Q: The target is an ester cyclase from Oxalobacteraceae.

Target sequence: MRAIDNVARNKAVVRKLYEECFNQANLALLDELIAPDFVGSKGEQGPREFAATVVSVQTGFPGVQFRIEDLFGEGDRIAVRWTFTAAHGGPFAGVPPSNVQVTQQGNVIYQLRDGQIIRAWLQLDRLGVLQQIGVMPPSFAAPRPVAVAA

Starting minibinder: MTEEEKAYARKMLKGFAEALKEVEEDNGGMPFSPEEKAEILGRNKKALAKFFNKPISDELLKELMQ

Predicted structure:
Amino acid sequence: MRAIDNVARNKAVVRKLYEECFNQANLALLDELIAPDFVGSKGEQGPREFAATVVSVQTGFPGVQFRIEDLFGEGDRIAVRWTFTAAHGGPFAGVPPSNVQVTQQGNVIYQLRDGQIIRAWLQLDRLGVLQQIGVMPPSFAAPRPVAVAA
Amino acid sequence: MTEEEKAYARKMLKGFAEALKEVEEDNGGMPFSPEEKAEILGRNKKALAKFFNKPISDELLKELMQ
């Protein structure tokens, strides 16, 4: 099987994850798309733990629609840049629903094997969401290294 | 506050703390400074006061965080 065919197949898997699984709240698809030996960027294991993080977002932002802004791949890796805009309509991060509109952006690299996702490396603006729903001060930046005398 | 309100407030505070931890983990585990954490706690107190429509004293906040 050619590397180009693998990338096209893997891009289709990742597109299905967002468009069918996340955006349509069809979490049953995760057993098809996420490998049993999946490990996430925070140590999530398998489709069930992957699902838990998605459920948290869907609970806090009912009806959330992820938009794929960039999707490309090389080898067994697919890179995604996604965005969403949604109302804070359910509990999230300890905050009861506030109905404010929230915008979010994320970047993720997925590694796939045999048409299933085995690894994910996610970076998103978690601080920005928390600021928009009022948990974090709006003027804060993410923590940065402090110059430490050895 | 009633005991039921205190229980919900503790749940909110737990969620705030977990969210803060996740922000720090996203940034390689680098913590916010003590001054920044004090400001975050002040905002958390305001969020509780707004939700319950009641003032939250520092003494009550301390009790809820036990």

A: All structures and binding outcomes here are computed predictions, not measurements.

Q: Is L20M+F32A beneficial, detrimental or neutral?

A: Strongly detrimental, by prediction. Binder Leu20, in helix 1, grazes target Met136, while the binder's loop residue Phe32 rests against target Met136, Phe140 and Pro143. The mutant cannot be placed reliably. Losing the ring may uncover this hydrophobic patch, though neither edit is isolated.

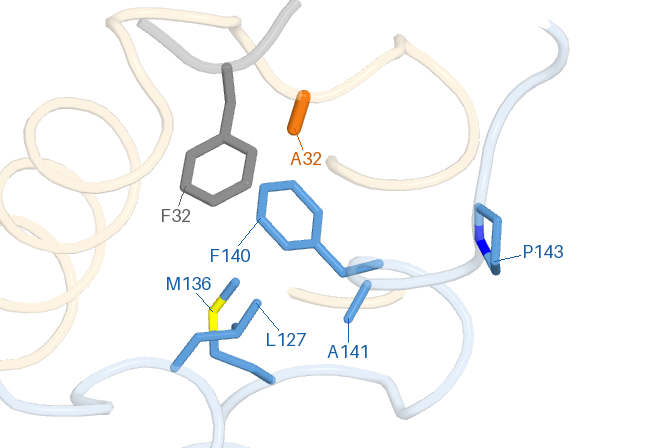
F32A is shown near target Met136, Phe140 and Pro143, with the old side chain gray, the new one orange and target residues blue. These views use one predicted model apiece and draw its polar contacts as dashes; the description keeps to bonds found in a majority of the models.

Q: Which way does G15W shift affinity?

A: Downward; predicted affinity drops sharply. Binder Gly15, in helix 1, lies just against target Ala93 and Gly94. No dependable complex emerges with tryptophan, perhaps because its bulk cannot fit so near that loop.

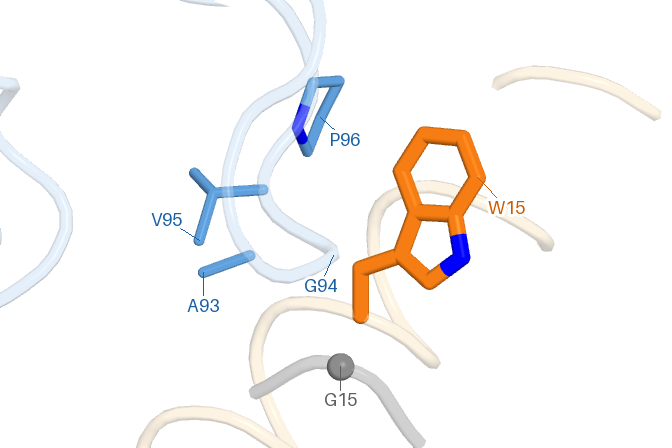
G15W is shown beside target Ala93, Gly94, Val95 and Pro96.

Q: Does A19Q+E36R+F51W hurt binding?

A: Yes, modelled binding suffers badly. Binder Ala19 in helix 1 meets target Leu130, while Glu36 and Phe51 in helix 2 meet target Phe140 and Pro96, respectively. Every replacement is larger, so crowding is plausible, but the mutant's placement is uncertain.

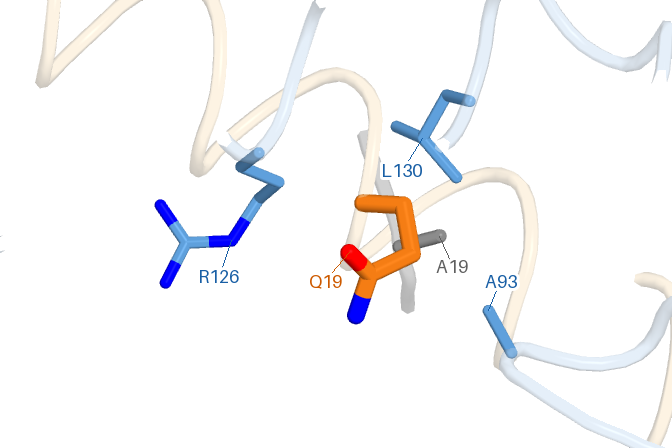
A19Q is shown with target Ala93, Arg126 and Leu130.

Q: Which label fits K37L?

A: Beneficial, with a large predicted gain, making this the best design so far. Neither lysine nor leucine at this helix 2 position holds a target contact. Elsewhere, binder Met12 gains target Pro91, binder Leu48 gains Pro96, and binder Ala19 shifts from Leu130 to Ala93, although binder Asp26 loses its salt bridge to target Lys42. Leucine may help indirectly by changing how the helices settle.

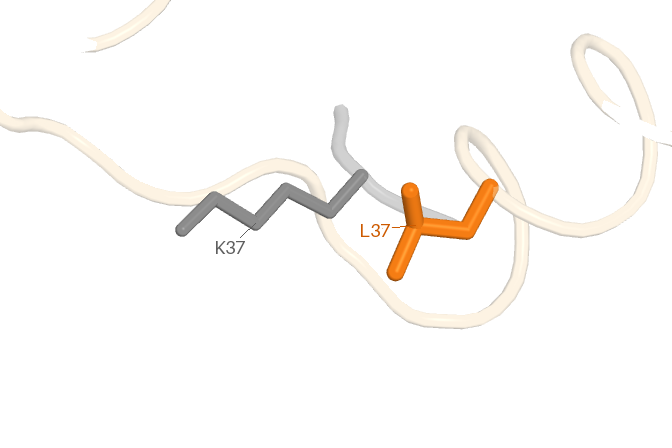
K37L is shown with no target residue near enough to draw.

Q: Where does Y8A+E36Y move affinity?

A: Far downward, in the prediction. Binder Tyr8, in helix 1, brushes target Pro91, Pro96 and Pro97. Alanine loses these contacts, and binder Met12 also leaves Pro91. Binder Glu36 has no lasting contact in the best design so far, whereas Tyr36 reaches target Met136 and Pro137. The loss around Tyr8 may outweigh that gain.

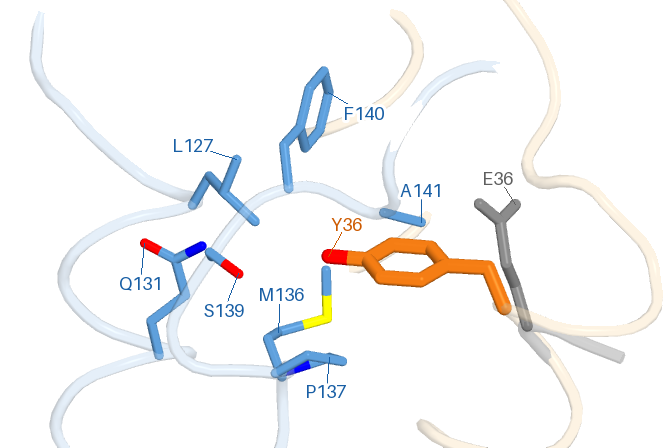
E36Y is shown near target Met136, Pro137 and Phe140.

Q: Does N27I+F32M+E36A hurt binding?

A: No, predicted binding is essentially unchanged, and the edits are not kept. Binder positions 27 and 36 have no stable target contact before or after. At binder position 32, methionine trades target Met136 for Phe140, perhaps a comparable hydrophobic contact.

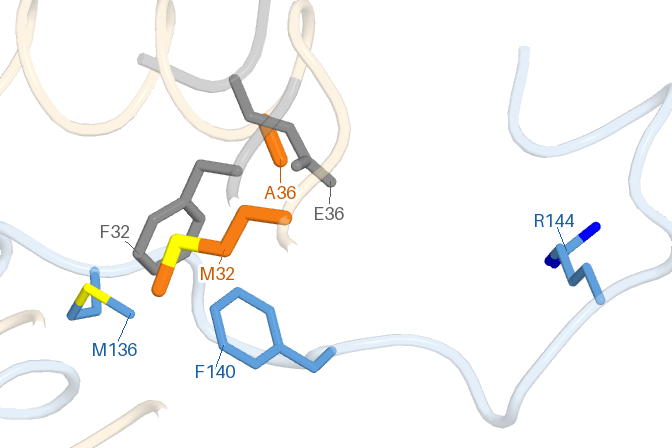
F32M and E36A are shown with target Met136, Phe140 and Arg144.

Q: Is I40Y beneficial, detrimental or neutral?

A: Detrimental, by prediction. Binder Ile40, in helix 2, sits against target Met136, and tyrosine adds Val135 and Pro137. However, binder Arg43 loses its hydrogen bond to target Gly134, and binder Glu39 leaves Pro137. The ring may displace useful neighbors.

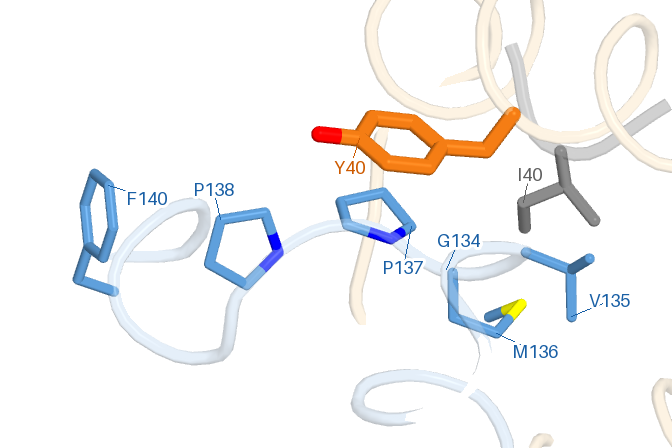
I40Y is shown beside target Gly134, Val135, Met136 and Pro137.

Q: Which way does F16I shift affinity?

A: Downward; computed affinity falls steeply. Binder Phe16, in helix 1, spans target Gly94, Val95 and Val135, bridging two loops. The mutant has no trustworthy docked position, suggesting that a shorter, branched side chain cannot replace the flat ring.

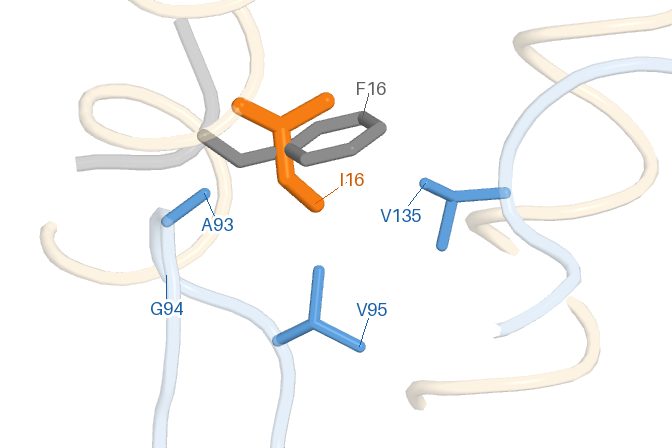
F16I is shown with target Ala93, Gly94, Val95 and Val135.

Q: Does R43N+F51A hurt binding?

A: Yes, severely, in the prediction. Binder Arg43 hydrogen-bonds to the backbone of target Gly134 and lies along Val135, Met136 and Pro137. Binder Phe51 covers target Pro96 and Pro97. Shortening both may remove helix 2's anchors, and the resulting complex is uncertain.

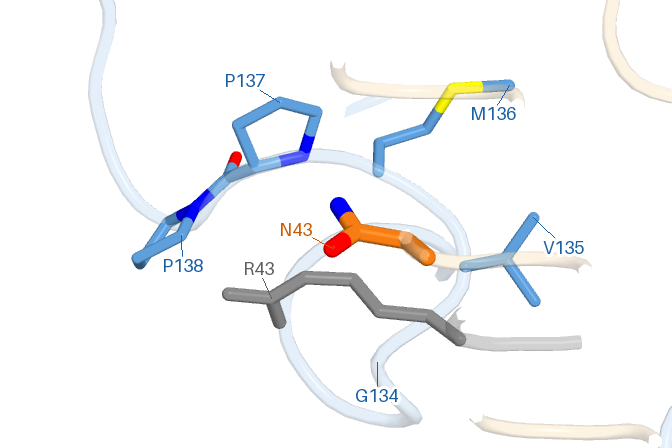
R43N is shown along target Gly134 through Pro138.

Q: How would you label A19L+E36W+F51V?

A: Detrimental, with a large predicted loss. Beforehand, binder Ala19 nestles against target Ala93, binder Glu36 is free, and binder Phe51 covers the target's proline pair. Crowding at 19 or lost reach at 51 could matter, but no reliable arrangement emerges to tell.

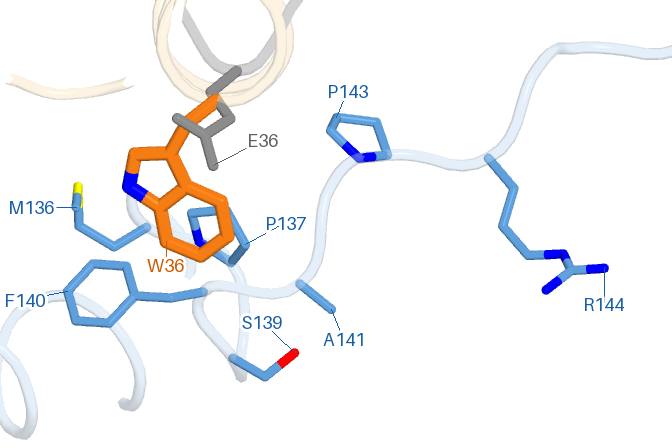
E36W is shown near target Met136, Pro137 and Phe140.

Q: Where does F16G+N27Q move affinity?

A: Downward; expected affinity is much lower. Binder Gly16 only skims target Ala93 and Gly94, giving up Val95 and Val135, while binder position 27 stays out of contact. The missing ring is the likelier cause.

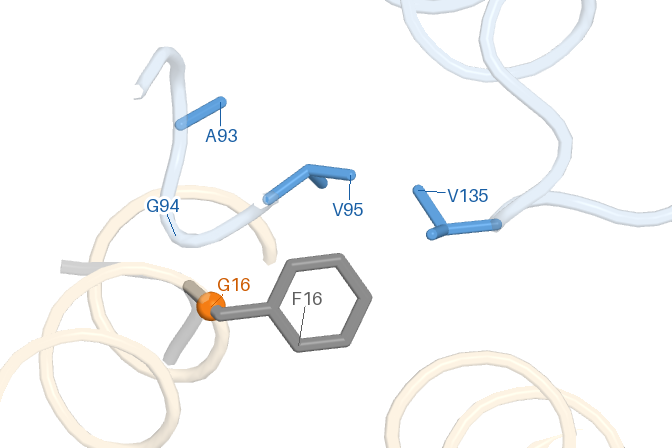
F16G is shown with target Ala93, Gly94, Val95 and Val135.

Q: Does E36Y+N44L hurt binding?

A: No, it helps predicted binding, and both edits join K37L. Binder Tyr36 now lies against target Met136, Pro137 and Phe140 and hydrogen-bonds to the Pro137 backbone. In helix 2, binder Asn44 only grazes target Gly94 and Val135, whereas leucine settles onto Val135. Both plausibly suit this nonpolar surface, though neither earns sole credit. This also points toward Y8A as the problem in Y8A+E36Y.

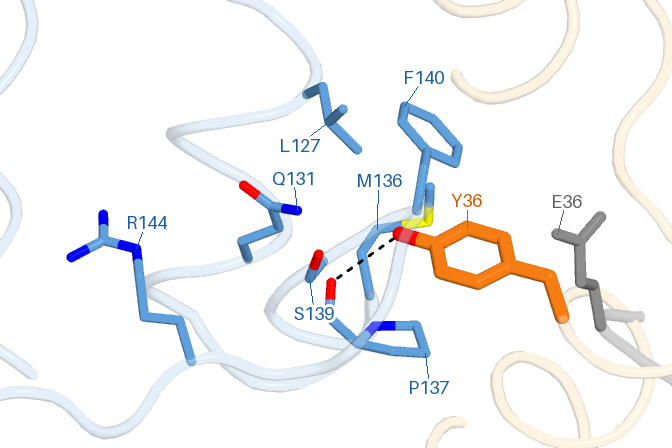
E36Y is shown with target Gln131, Met136, Pro137 and Phe140.

Q: Is F16Y beneficial, detrimental or neutral?

A: Strongly detrimental, by prediction. Tyrosine keeps the ring's contacts and adds a hydrogen bond to the backbone of target Val135. Yet binder Leu44 loses Val135, and binder Ala47 loses target Pro96. Accommodating the hydroxyl may push helix 2 away.

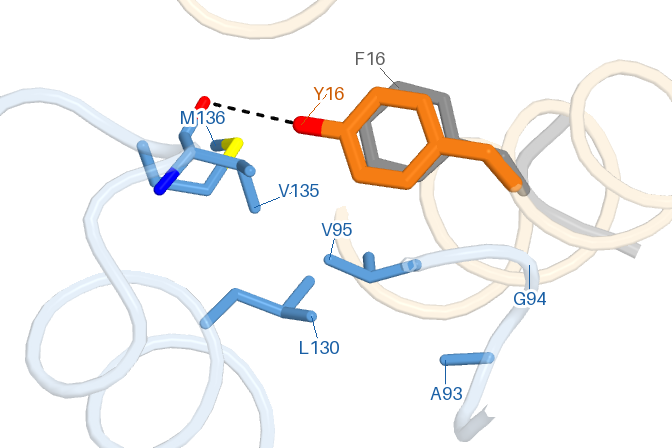
F16Y is shown among target Gly94, Val95 and Val135.

Q: Which way does F16Y+Y36M+L44M shift affinity?

A: Downward; modelled affinity drops. Binder Tyr16 again bonds to target Val135, binder Met36 lacks tyrosine's hydrogen bond to target Pro137, and binder Met44 makes only glancing contacts. The loss is milder than with F16Y alone, possibly because flexible methionine makes room for the hydroxyl.

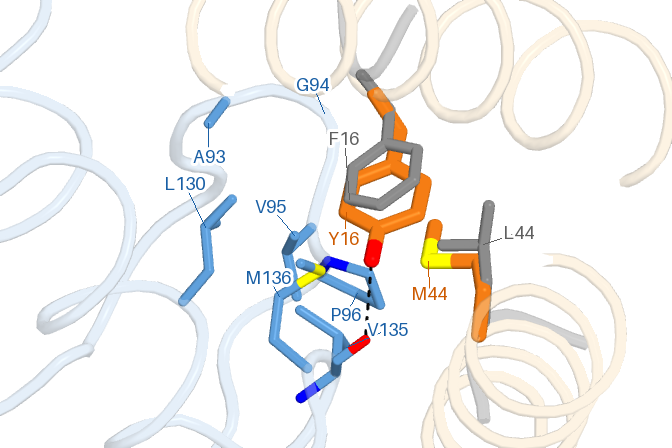
F16Y and L44M are shown near target Gly94, Val95, Pro96 and Val135.

Q: Does E39Y+R43L+L44Q hurt binding?

A: Yes, predicted binding weakens. In helix 2, binder Tyr39 keeps target Pro137 and adds Pro143, but binder Leu43 lacks arginine's hydrogen bond to target Gly134. Binder Gln44 exchanges packing against target Val135 for a bond to the Gly94 backbone. The new contacts apparently fail to repay the old.

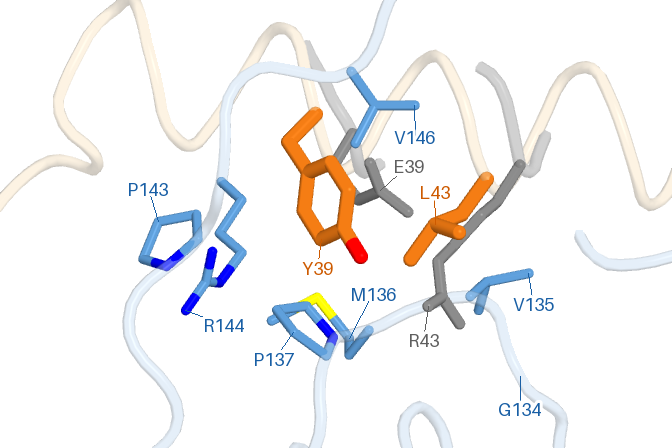
R43L and E39Y are shown with target Gly134, Val135, Pro137 and Pro143.

Q: Which label fits E22V+I40A+F51Y?

A: Beneficial, by prediction, and all three are kept. In helix 1, binder Val22 still touches target Arg126 but gives up glutamate's salt bridge. Binder Ala40 retains target Met136, and binder Tyr51 retains Pro96 and Pro97. Elsewhere, binder Phe16 trades target Gly94 for Met136, while binder Met12 and Asp26 regain target Pro91 and Lys42, respectively. The binder may seat better, but no single edit can be credited.

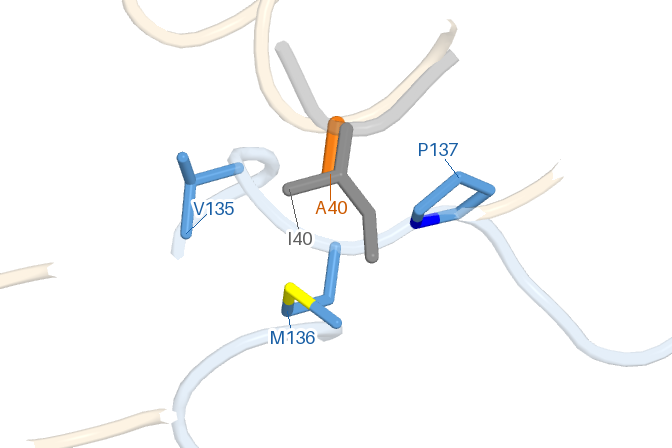
I40A is shown beside target Val135, Met136 and Pro137.

Q: Where does V23E move affinity?

A: Downward; predicted affinity drops. Like binder Val23 in helix 1, glutamate touches target Arg126 and Leu127, and it adds a bond to the Leu127 backbone. However, binder Val22 leaves Arg126, and binder Glu25 loses its salt bridge to target Lys42. A charge beside leucine may be costly to bury.

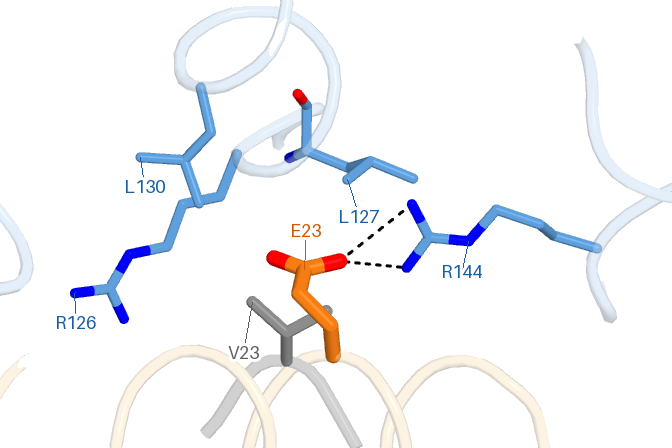
V23E is shown with target Arg126, Leu127 and Leu130.

Q: Which design is best overall?

A: The one carrying E22V+E36Y+K37L+I40A+N44L+F51Y, which has a confidently modelled interface and is predicted to bind far better than the start.

Final sequence: MTEEEKAYARKMLKGFAEALKVVEEDNGGMPFSPEYLAEALGRLKKALAKYFNKPISDELLKELMQ

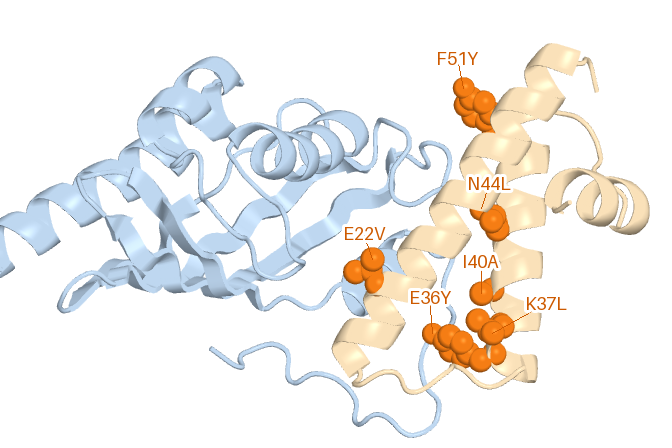
The final complex is shown with the target pale blue, the binder pale orange and the changed side chains as orange spheres.

Q: What does this target want from a binder?

A: The predictions favor nonpolar cover for two target loops, Pro91 to Pro97 and Gly134 to Pro137. On the binder, that means phenylalanine at 16 between the loops, an aromatic ring at 51 over the prolines, and a sizable hydrophobic residue at 32. They also favor Tyr36 together with Leu44, and Arg43 reaching the target backbone. Along helix 1, binder Val23 suits target Leu127, while binder Glu25 and Asp26 supply negative charge near target Lys42 and Arg126. Leucine is favored at binder position 37 despite making no steady contact.

They argue against bulk at binder position 15 and possibly 19, tyrosine at 40, glutamate at 23, replacing Phe16, and probably trimming Tyr8. An extra hydrogen bond is not favored when it comes at the cost of neighboring packing.